# Side-chain edits in a minibinder against YqfC

The target is the sporulation protein YqfC.

Target sequence: MKRWSRRLRQLAGGVLDLPQDVVLEVPRITMIGHLQMYIENHRGVLHFSEKELRLLLTNGQMIVSGEQLVIRAILPEEVLLEGRIGGVKFLETGPQSS

Starting minibinder: MRRAFRVFRDEDGRVRMVRVRGPRDEIDVSAIKEAVRRVLEESGLDPDKNLIIDIELRPGEIEISLFFLPPVDDEFVERLRRRIEALQ

In silico complex, binder last:
């Protein structure tokens, strides 16, 4: 079960012969339609409800809005989110530190 | 200009992937997701089966790759480009 996100990338990998920077350990989101979202390289869950998932990232936060959201699987740095996914927003940390 | 819209083709010349890259505060993932959903539905395709959206969050930048399964034609891509260009 620790390879569900890799299985998904393997399915898409046959179409990913194109250039991409896959060696970077940045936050990565894979969405399949409106119903599933895989999040990788996050730094923790800050908040979760049926309408919102908020994740800490290396350089900010990620906010997923929707309805009937369910965390179907969670690993140390991976989350499989299901439900009616409506929006995704990214917030950077420290827009005014000095 | 704020967004880079690039098209990647397979060996048959069909479009397998479209990539949108730009500053994080100028890229609205939800709006792009909705735009591609509409074009897929207009083309008789199912976003839940025919689309994978991959997002990489680089420092200050976001890169969205739209993978089409199966690949799409140029008319599809042109309609998608117009909808994305209409976003702010």
């Amino acid at each position: 079960m620790k390879r569900w996100s890799r299985r998904l990338r393997q399915l898409a990998g046959g179409v990913l012969d194109l250039p991409q920077d896959v060696v970077l350990e940045v936050p990565r989101i894979t969405m399949i339609g409106h119903l599933q979202m895989y999040i990788e390289n996050h730094r923790g869950v800050l908040h979760f409800s049926e309408k919102e998932l908020r994740l800490l990232l290396t350089n900010g936060q990620m906010i997923v809005s929707g309805e009937q959201l369910v965390i179907r699987a969670i690993l140390p740095e991976e989350v499989l989110l299901e439900g009616r996914i409506g929006g995704v927003k990214f917030l950077e940390t420290g827009p005014q530190s000095s | 200009m704020r967004r880079a819209f690039r098209v990647f083709r397979d060996e048959d010349g069909r479009v397998r992937m479209v990539r949108v890259r730009g500053p994080r505060d100028e890229i609205d993932v939800s709006a792009i997701k909705e735009a591609v959903r509409r074009v897929l539905e207009e083309s008789g395709l199912d976003p839940d089966k025919n689309l994978i959206i991959d997002i990489e969050l680089r420092p200050g930048e976001i890169e969205i790759s739209l993978f089409f399964l199966p690949p799409v034609d140029d008319e599809f891509v042109e309609r998608l480009r117009r909808r994305i260009e209409a976003l702010q």

All structures and binding effects described here, however plausible, are computed predictions and not measurements.

1. The F8Y edit adds a hydroxyl to a ring in the binder's first strand that has no lasting contact with the target. The change is predicted to be neutral for binding, so the starting design remains the running best. Y8 finds no steady partner either, which probably explains the lack of effect.

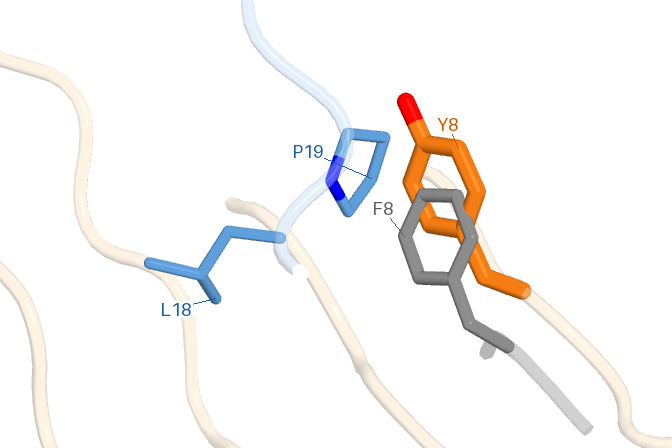
F8Y beside target L18 and P19, with the old side chain in gray, the new one in orange and target residues in blue. In every panel, a dashed line is a polar contact in that particular model; the text goes by what most predictions agree on, which may be fewer bonds.

2. This variant combines D48R, I53Y and I62L. Binder loop residue D48 hydrogen-bonds to the backbone of target H34, I53 in the third strand meets target M31 through backbone pairing and packing, and I62 grazes target F90. Versus the running best, the variant is predicted to be a far weaker binder and is dropped. It cannot be placed reliably on the target. Larger side chains may disturb the strand pairing, but no single edit can be blamed.

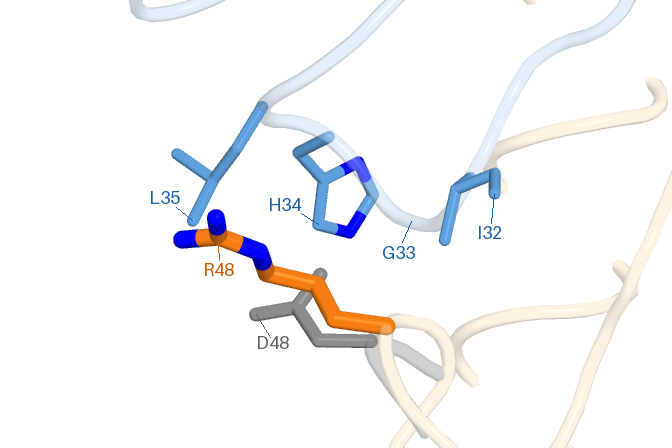
D48R, overlaid on the earlier design's pose, near target I32, G33, H34 and L35.

3. D48N alone removes the charge from the binder residue that bonds to the backbone of target H34. Modelled in complex with the target, the variant is seemingly no different as a binder and is not kept. N48 preserves the bond and rests against target L35, while binder L51 gains backbone pairing with target G33. The loop's hydrogen bond apparently needs no negative charge.

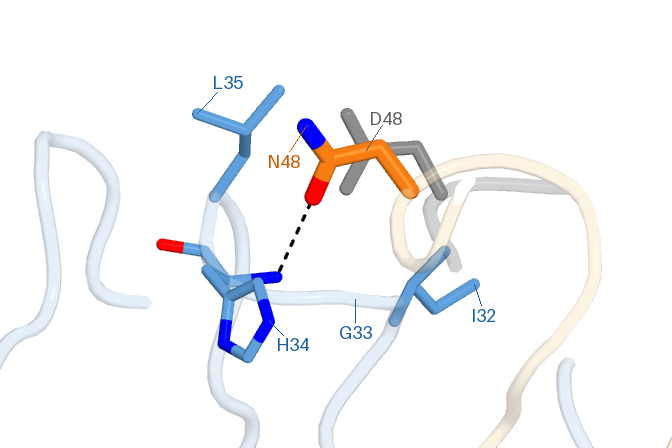
D48N beside the target segment from I32 to L35.

4. E56R reverses the charge of a third-strand binder residue that lies against target R28 and forms a salt bridge with it. Predicted affinity is retained, and the running best stays. R56 still lies along target R28 despite their like charges, although binder D54 loses its packing there and its hydrogen bond to target T30. The salt bridge from position 56 therefore seems dispensable.

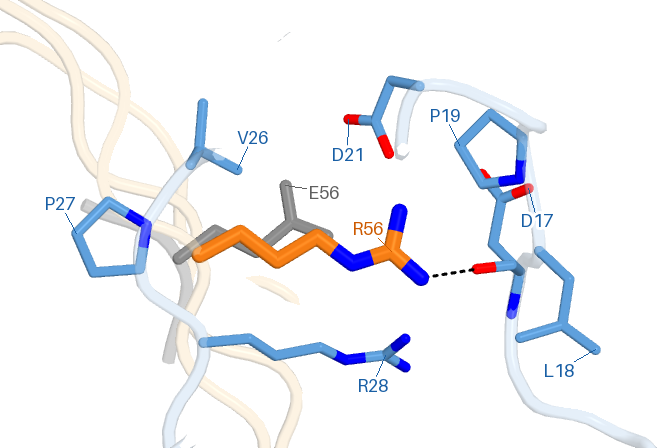
E56R with nearby target residues, including D21, V26, P27 and R28.

5. P47S replaces a binder loop proline that brushes target G33, and I52Y enlarges a third-strand residue in light contact with target A12, T30 and M31. The pair is predicted to hurt binding and is discarded. The variant's position on the target is uncertain, so its contacts offer no explanation. A looser loop or a ring too bulky for the site could be responsible.

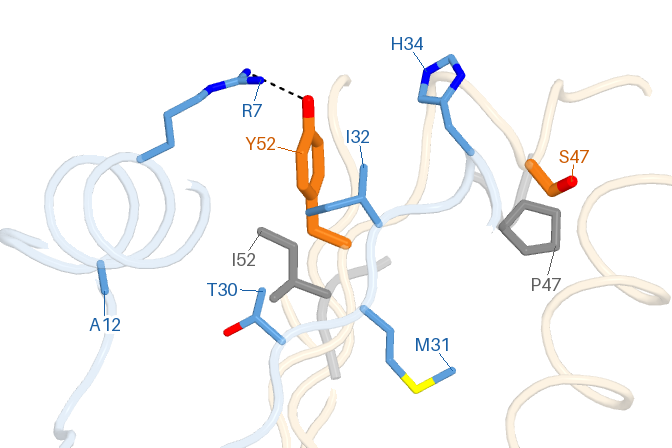
I52Y and P47S with target residues including A12, T30, M31, I32 and H34.

6. F8Y returns alongside L57G and R58Q. Binder F8 has no steady partner, L57 pairs with the backbone of target P27 and nestles against target P27, I29 and F90, and binder R58 forms a salt bridge with target D21. Versus the running best, this variant is expected to bind far more weakly and is rejected. No dependable complex emerges. Since F8Y alone is neutral, the likely cause lies at positions 57 and 58: glycine removes hydrophobic packing and loosens the strand, while glutamine gives up the charge pair.

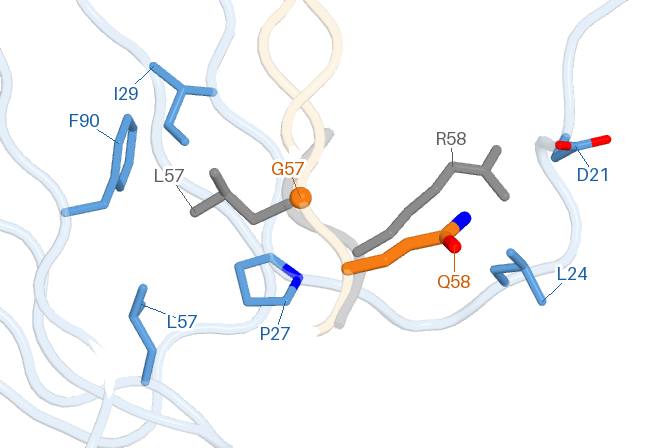
L57G and R58Q, overlaid on the earlier pose, near target D21, P27, I29 and F90.

7. V29T and L57M alter binder residues that both contact target F90, with V29 reaching from the first helix and L57 also meeting target P27 and I29. As modelled, the variant is seemingly a weaker binder and is set aside. Its binding geometry is unresolved. This nonpolar patch may disfavor threonine's hydroxyl or methionine's flexibility, though the two effects cannot be separated.

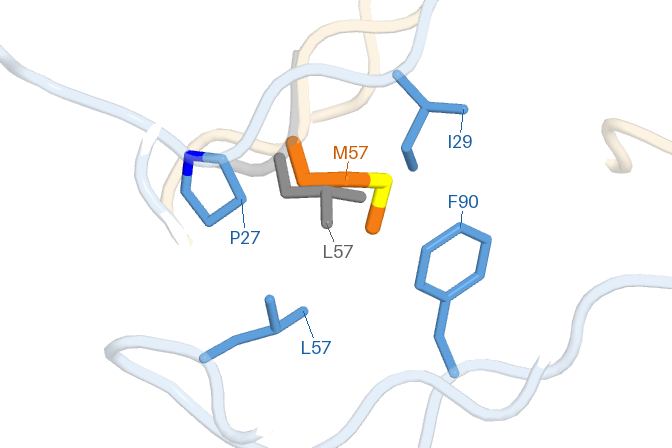
L57M among the target's P27, I29, L57 and F90.

8. R21K changes a second-strand binder residue without a stable contact, and L51M changes a third-strand residue that skims target M31, I32 and G33. Predicted affinity matches that of the running best, and neither edit is carried forward. K21 remains unengaged, while M51 pairs with the backbone of target G33. Packing is gained at target I32 and L18 but lost at V15 and R28, shifts that may cancel.

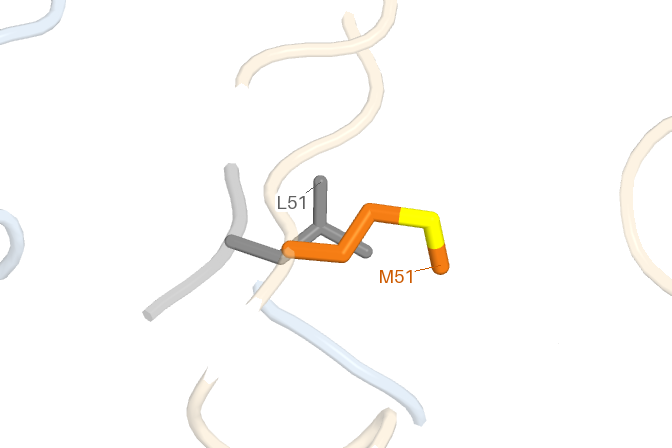
L51M, with no target residue near enough to be drawn.

9. R9Y, I52F and P59N are made together. Binder R9 has no regular partner, I52 lightly meets target A12, T30 and M31, and binder P59 grazes the target's N59. The combination is predicted to hurt binding severely and is dropped. No trustworthy placement is found. Both variants with an aromatic residue at position 52 fare poorly, suggesting limited room there, but neither isolates that edit.

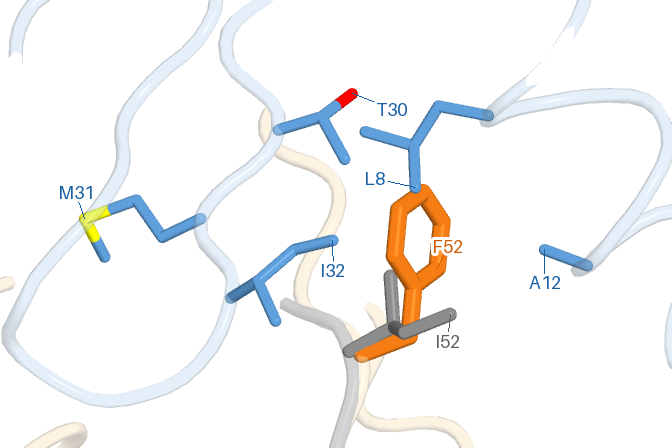
I52F, overlaid on the earlier pose, near target L8, A12, T30, M31 and I32.

10. F8K puts a positive charge in place of the binder's unengaged first-strand ring. Versus the running best, the variant is predicted to be an equally good binder and is not adopted. K8 only brushes target V15 and D17, without a salt bridge. A position that accepts both tyrosine and lysine is probably peripheral.

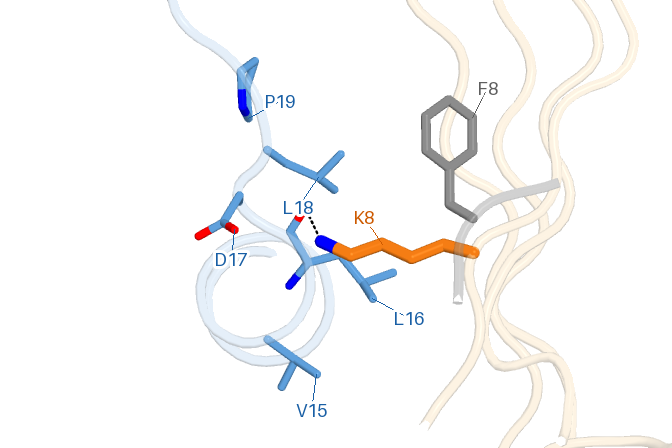
F8K beside the target stretch from V15 to P19.

11. R37F replaces an arginine in the binder's first helix that makes no sustained contact with the target. Modelled in the complex, the variant is seemingly a far stronger binder and becomes the running best. F37 lies against target G33 and H34, and binder K33 gains a hydrogen bond to the backbone of target G86, although binder I53 and D54 lose some packing. Glycine leaves the target loop's backbone accessible, and a flat ring plausibly covers it and the adjacent histidine better than a mobile, charged chain does.

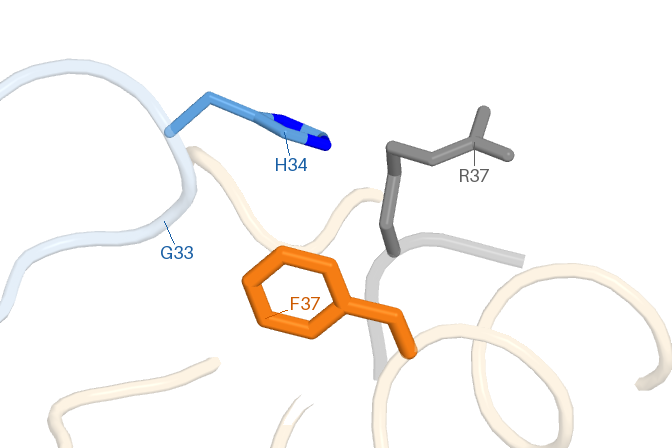
R37F beside target G33 and H34.

12. P23R and E56I are added to the design carrying F37. Binder P23 has no steady contact, while E56 here touches target V26 and forms a salt bridge with target R28. Predicted affinity improves over the running best, and both edits are kept. R23 has no stable partner, I56 packs against target R28, and binder I52 and D54 gain contact with target L11 and L16, respectively. Isoleucine favors strands and can lie along arginine's aliphatic stem, which may help, but removing a strand proline could also contribute indirectly.

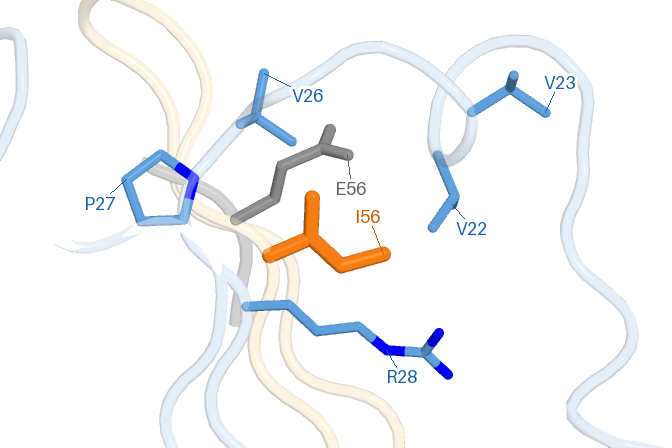
E56I near target V22, V23, V26, P27 and R28.

13. L51K introduces a charge where the binder's leucine lightly touches target M31, I32 and G33. The change is predicted to hurt binding greatly and is rejected. The binder no longer has a well-defined place on the target. Given that methionine is tolerated in variant 8, this position probably needs a nonpolar side chain, perhaps to support the binder's own fold beside the paired strand.

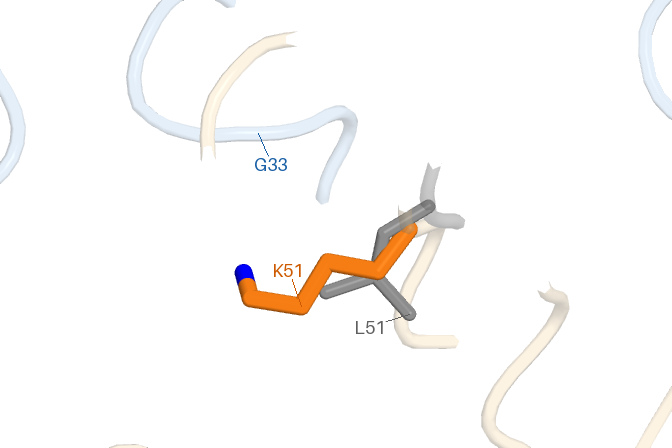
L51K beside target G33.

14. R21L makes a second-strand binder position hydrophobic where arginine has no persistent target contact. Versus the running best, the variant is expected to bind about equally well and is not retained. L21 is likewise unengaged, and binder I52 loses its contact with target L11 at no evident cost. Together with R21K, this suggests that position 21 matters little to the interface.

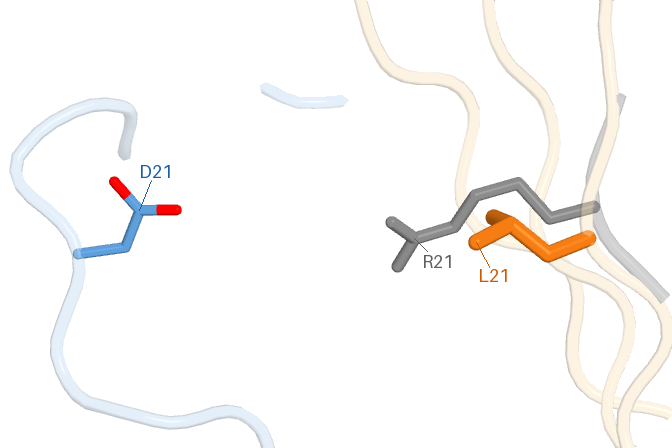
The binder's R21L edit near the target's D21.

15. This variant joins S30Y, D48N and I53F. Binder S30 hydrogen-bonds to the backbone of target V88, D48 bonds to target H34 and touches L35, and binder I53 pairs with target M31. In the modelled complex it is seemingly a far weaker binder, and it is discarded. Y30 rests on target G86 and G87 without serine's bond, whereas N48 and F53 keep their bonds to the target backbone. As D48N is neutral in the starting design, the lost serine bond or aromatic bulk at position 53 is the likelier cause.

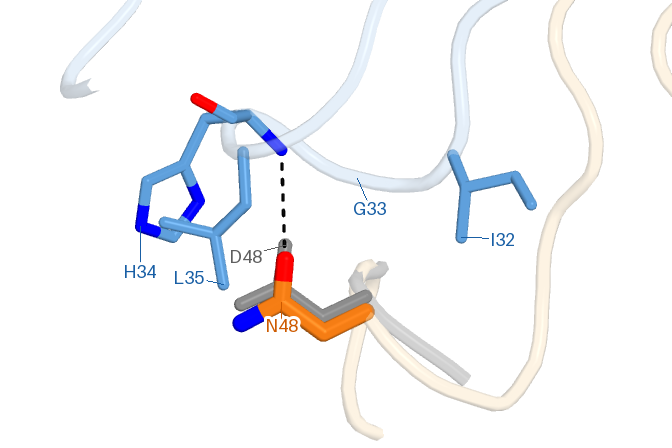
The D48N edit of this variant with target I32, G33, H34 and L35.

16. V29S, L51F and F67L alter three hydrophobic binder residues. V29 sits against target F90, L51 skims target M31 to G33, and F67 in the fourth strand contacts target V15. Predicted affinity is diminished versus the running best, which stands. S29 only grazes target V88 and F90, F51 gains nothing over leucine, and L67 meets target A12, V15 and L16. Reduced nonpolar contact at position 29 would fit both this result and variant 7, although neither isolates it.

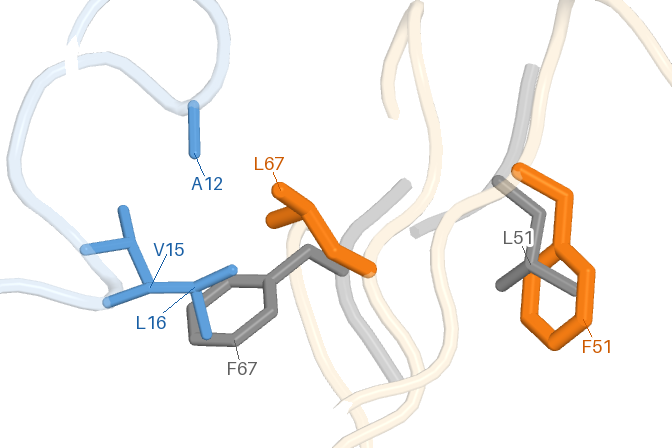
F67L and L51F with target A12, V15 and L16.

17. K33N, D48N and L66Y come together. Binder K33 lies against target M31 and bonds to the backbone of target G86, D48 engages target H34 and L35, and binder L66 has no steady partner. The combination is predicted to help binding and becomes the running best. N33 keeps only slight contact with target M31, Y66 stays unengaged, and N48 adds packing against target H34 while preserving the hydrogen bonds. Binder L51 now pairs with target G33, and I53 again packs against target M31. Better seating of this end of the strand may explain the gain, which cannot be assigned to one edit.

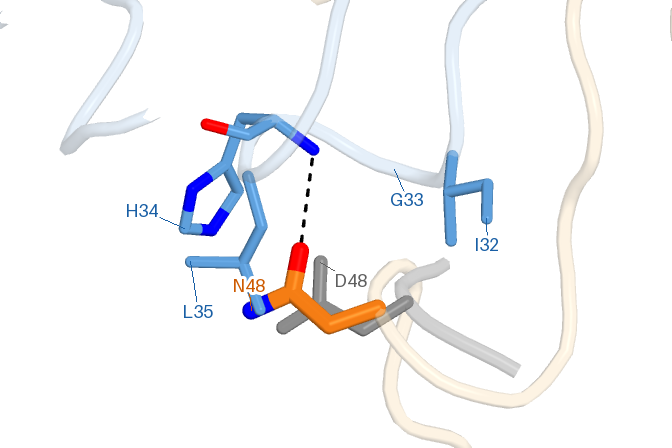
D48N in this variant, next to target residues I32 through L35.

18. D25A and E61R remove acidic side chains from a binder loop and the fourth strand, neither in regular contact with the target. Versus the running best, the variant is predicted to be the weaker binder and is dropped. R61 finds no partner, but binder A25, I27 and V29 form backbone hydrogen bonds with target E92, F90 and V88, respectively, while binder L57 loses its packing against target I29. That loss may outweigh the new pairing, though the contacts do not clearly explain the result.

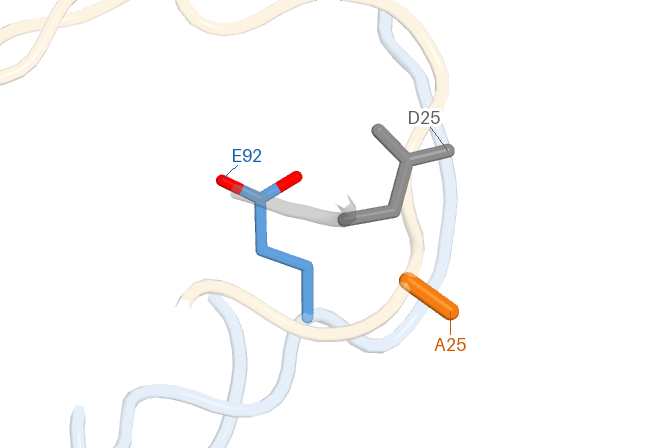
D25A near target E92, with the old binder overlaid on the new pose.

The best design overall is variant 17, which carries P23R, K33N, R37F, D48N, E56I and L66Y. Its interface is modelled with confidence, and it is predicted to bind far better than the starting design.

Final sequence: MRRAFRVFRDEDGRVRMVRVRGRRDEIDVSAINEAVFRVLEESGLDPNKNLIIDIILRPGEIEISYFFLPPVDDEFVERLRRRIEALQ

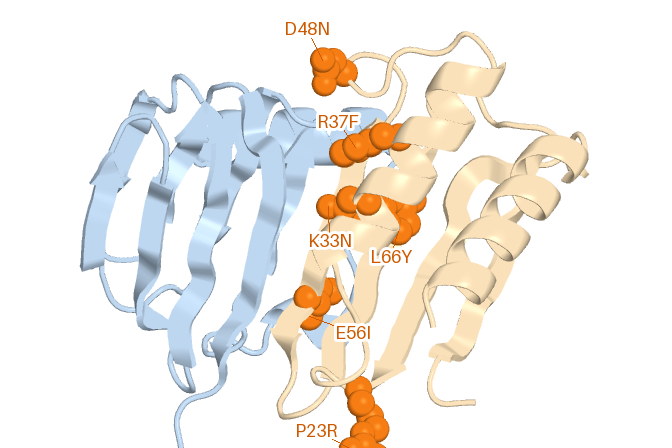
The whole final complex, with the target in pale blue, the binder in pale orange and side chains that differ from the start as orange spheres.

The predictions favor a binder whose third strand pairs with the target's backbone, joining binder L51, I53, I55 and L57 to target G33, M31, I29 and P27. Aliphatic side chains appear to suit these positions. At one end, binder V29, L57 and I62 gather around target F90, while the small, polar S30 bonds to target V88. At the other, the clearest single gain comes from a phenylalanine at binder position 37 covering target G33 and H34, with asparagine or aspartate at position 48 hydrogen-bonding to the same loop. Binder M17 and F67 add nonpolar contact with target V15. Salt bridges persist from binder R24 to target E92 and from binder D54 to target R28, but position 56 does not seem to need a charge, and positions 8 and 21 are permissive.

The predictions most directly disfavor lysine at binder position 51. With less certainty, because the edits come in groups, they also argue against aromatic residues at 30, 52 and 53, polar residues at 29, and replacing the leucine at 57.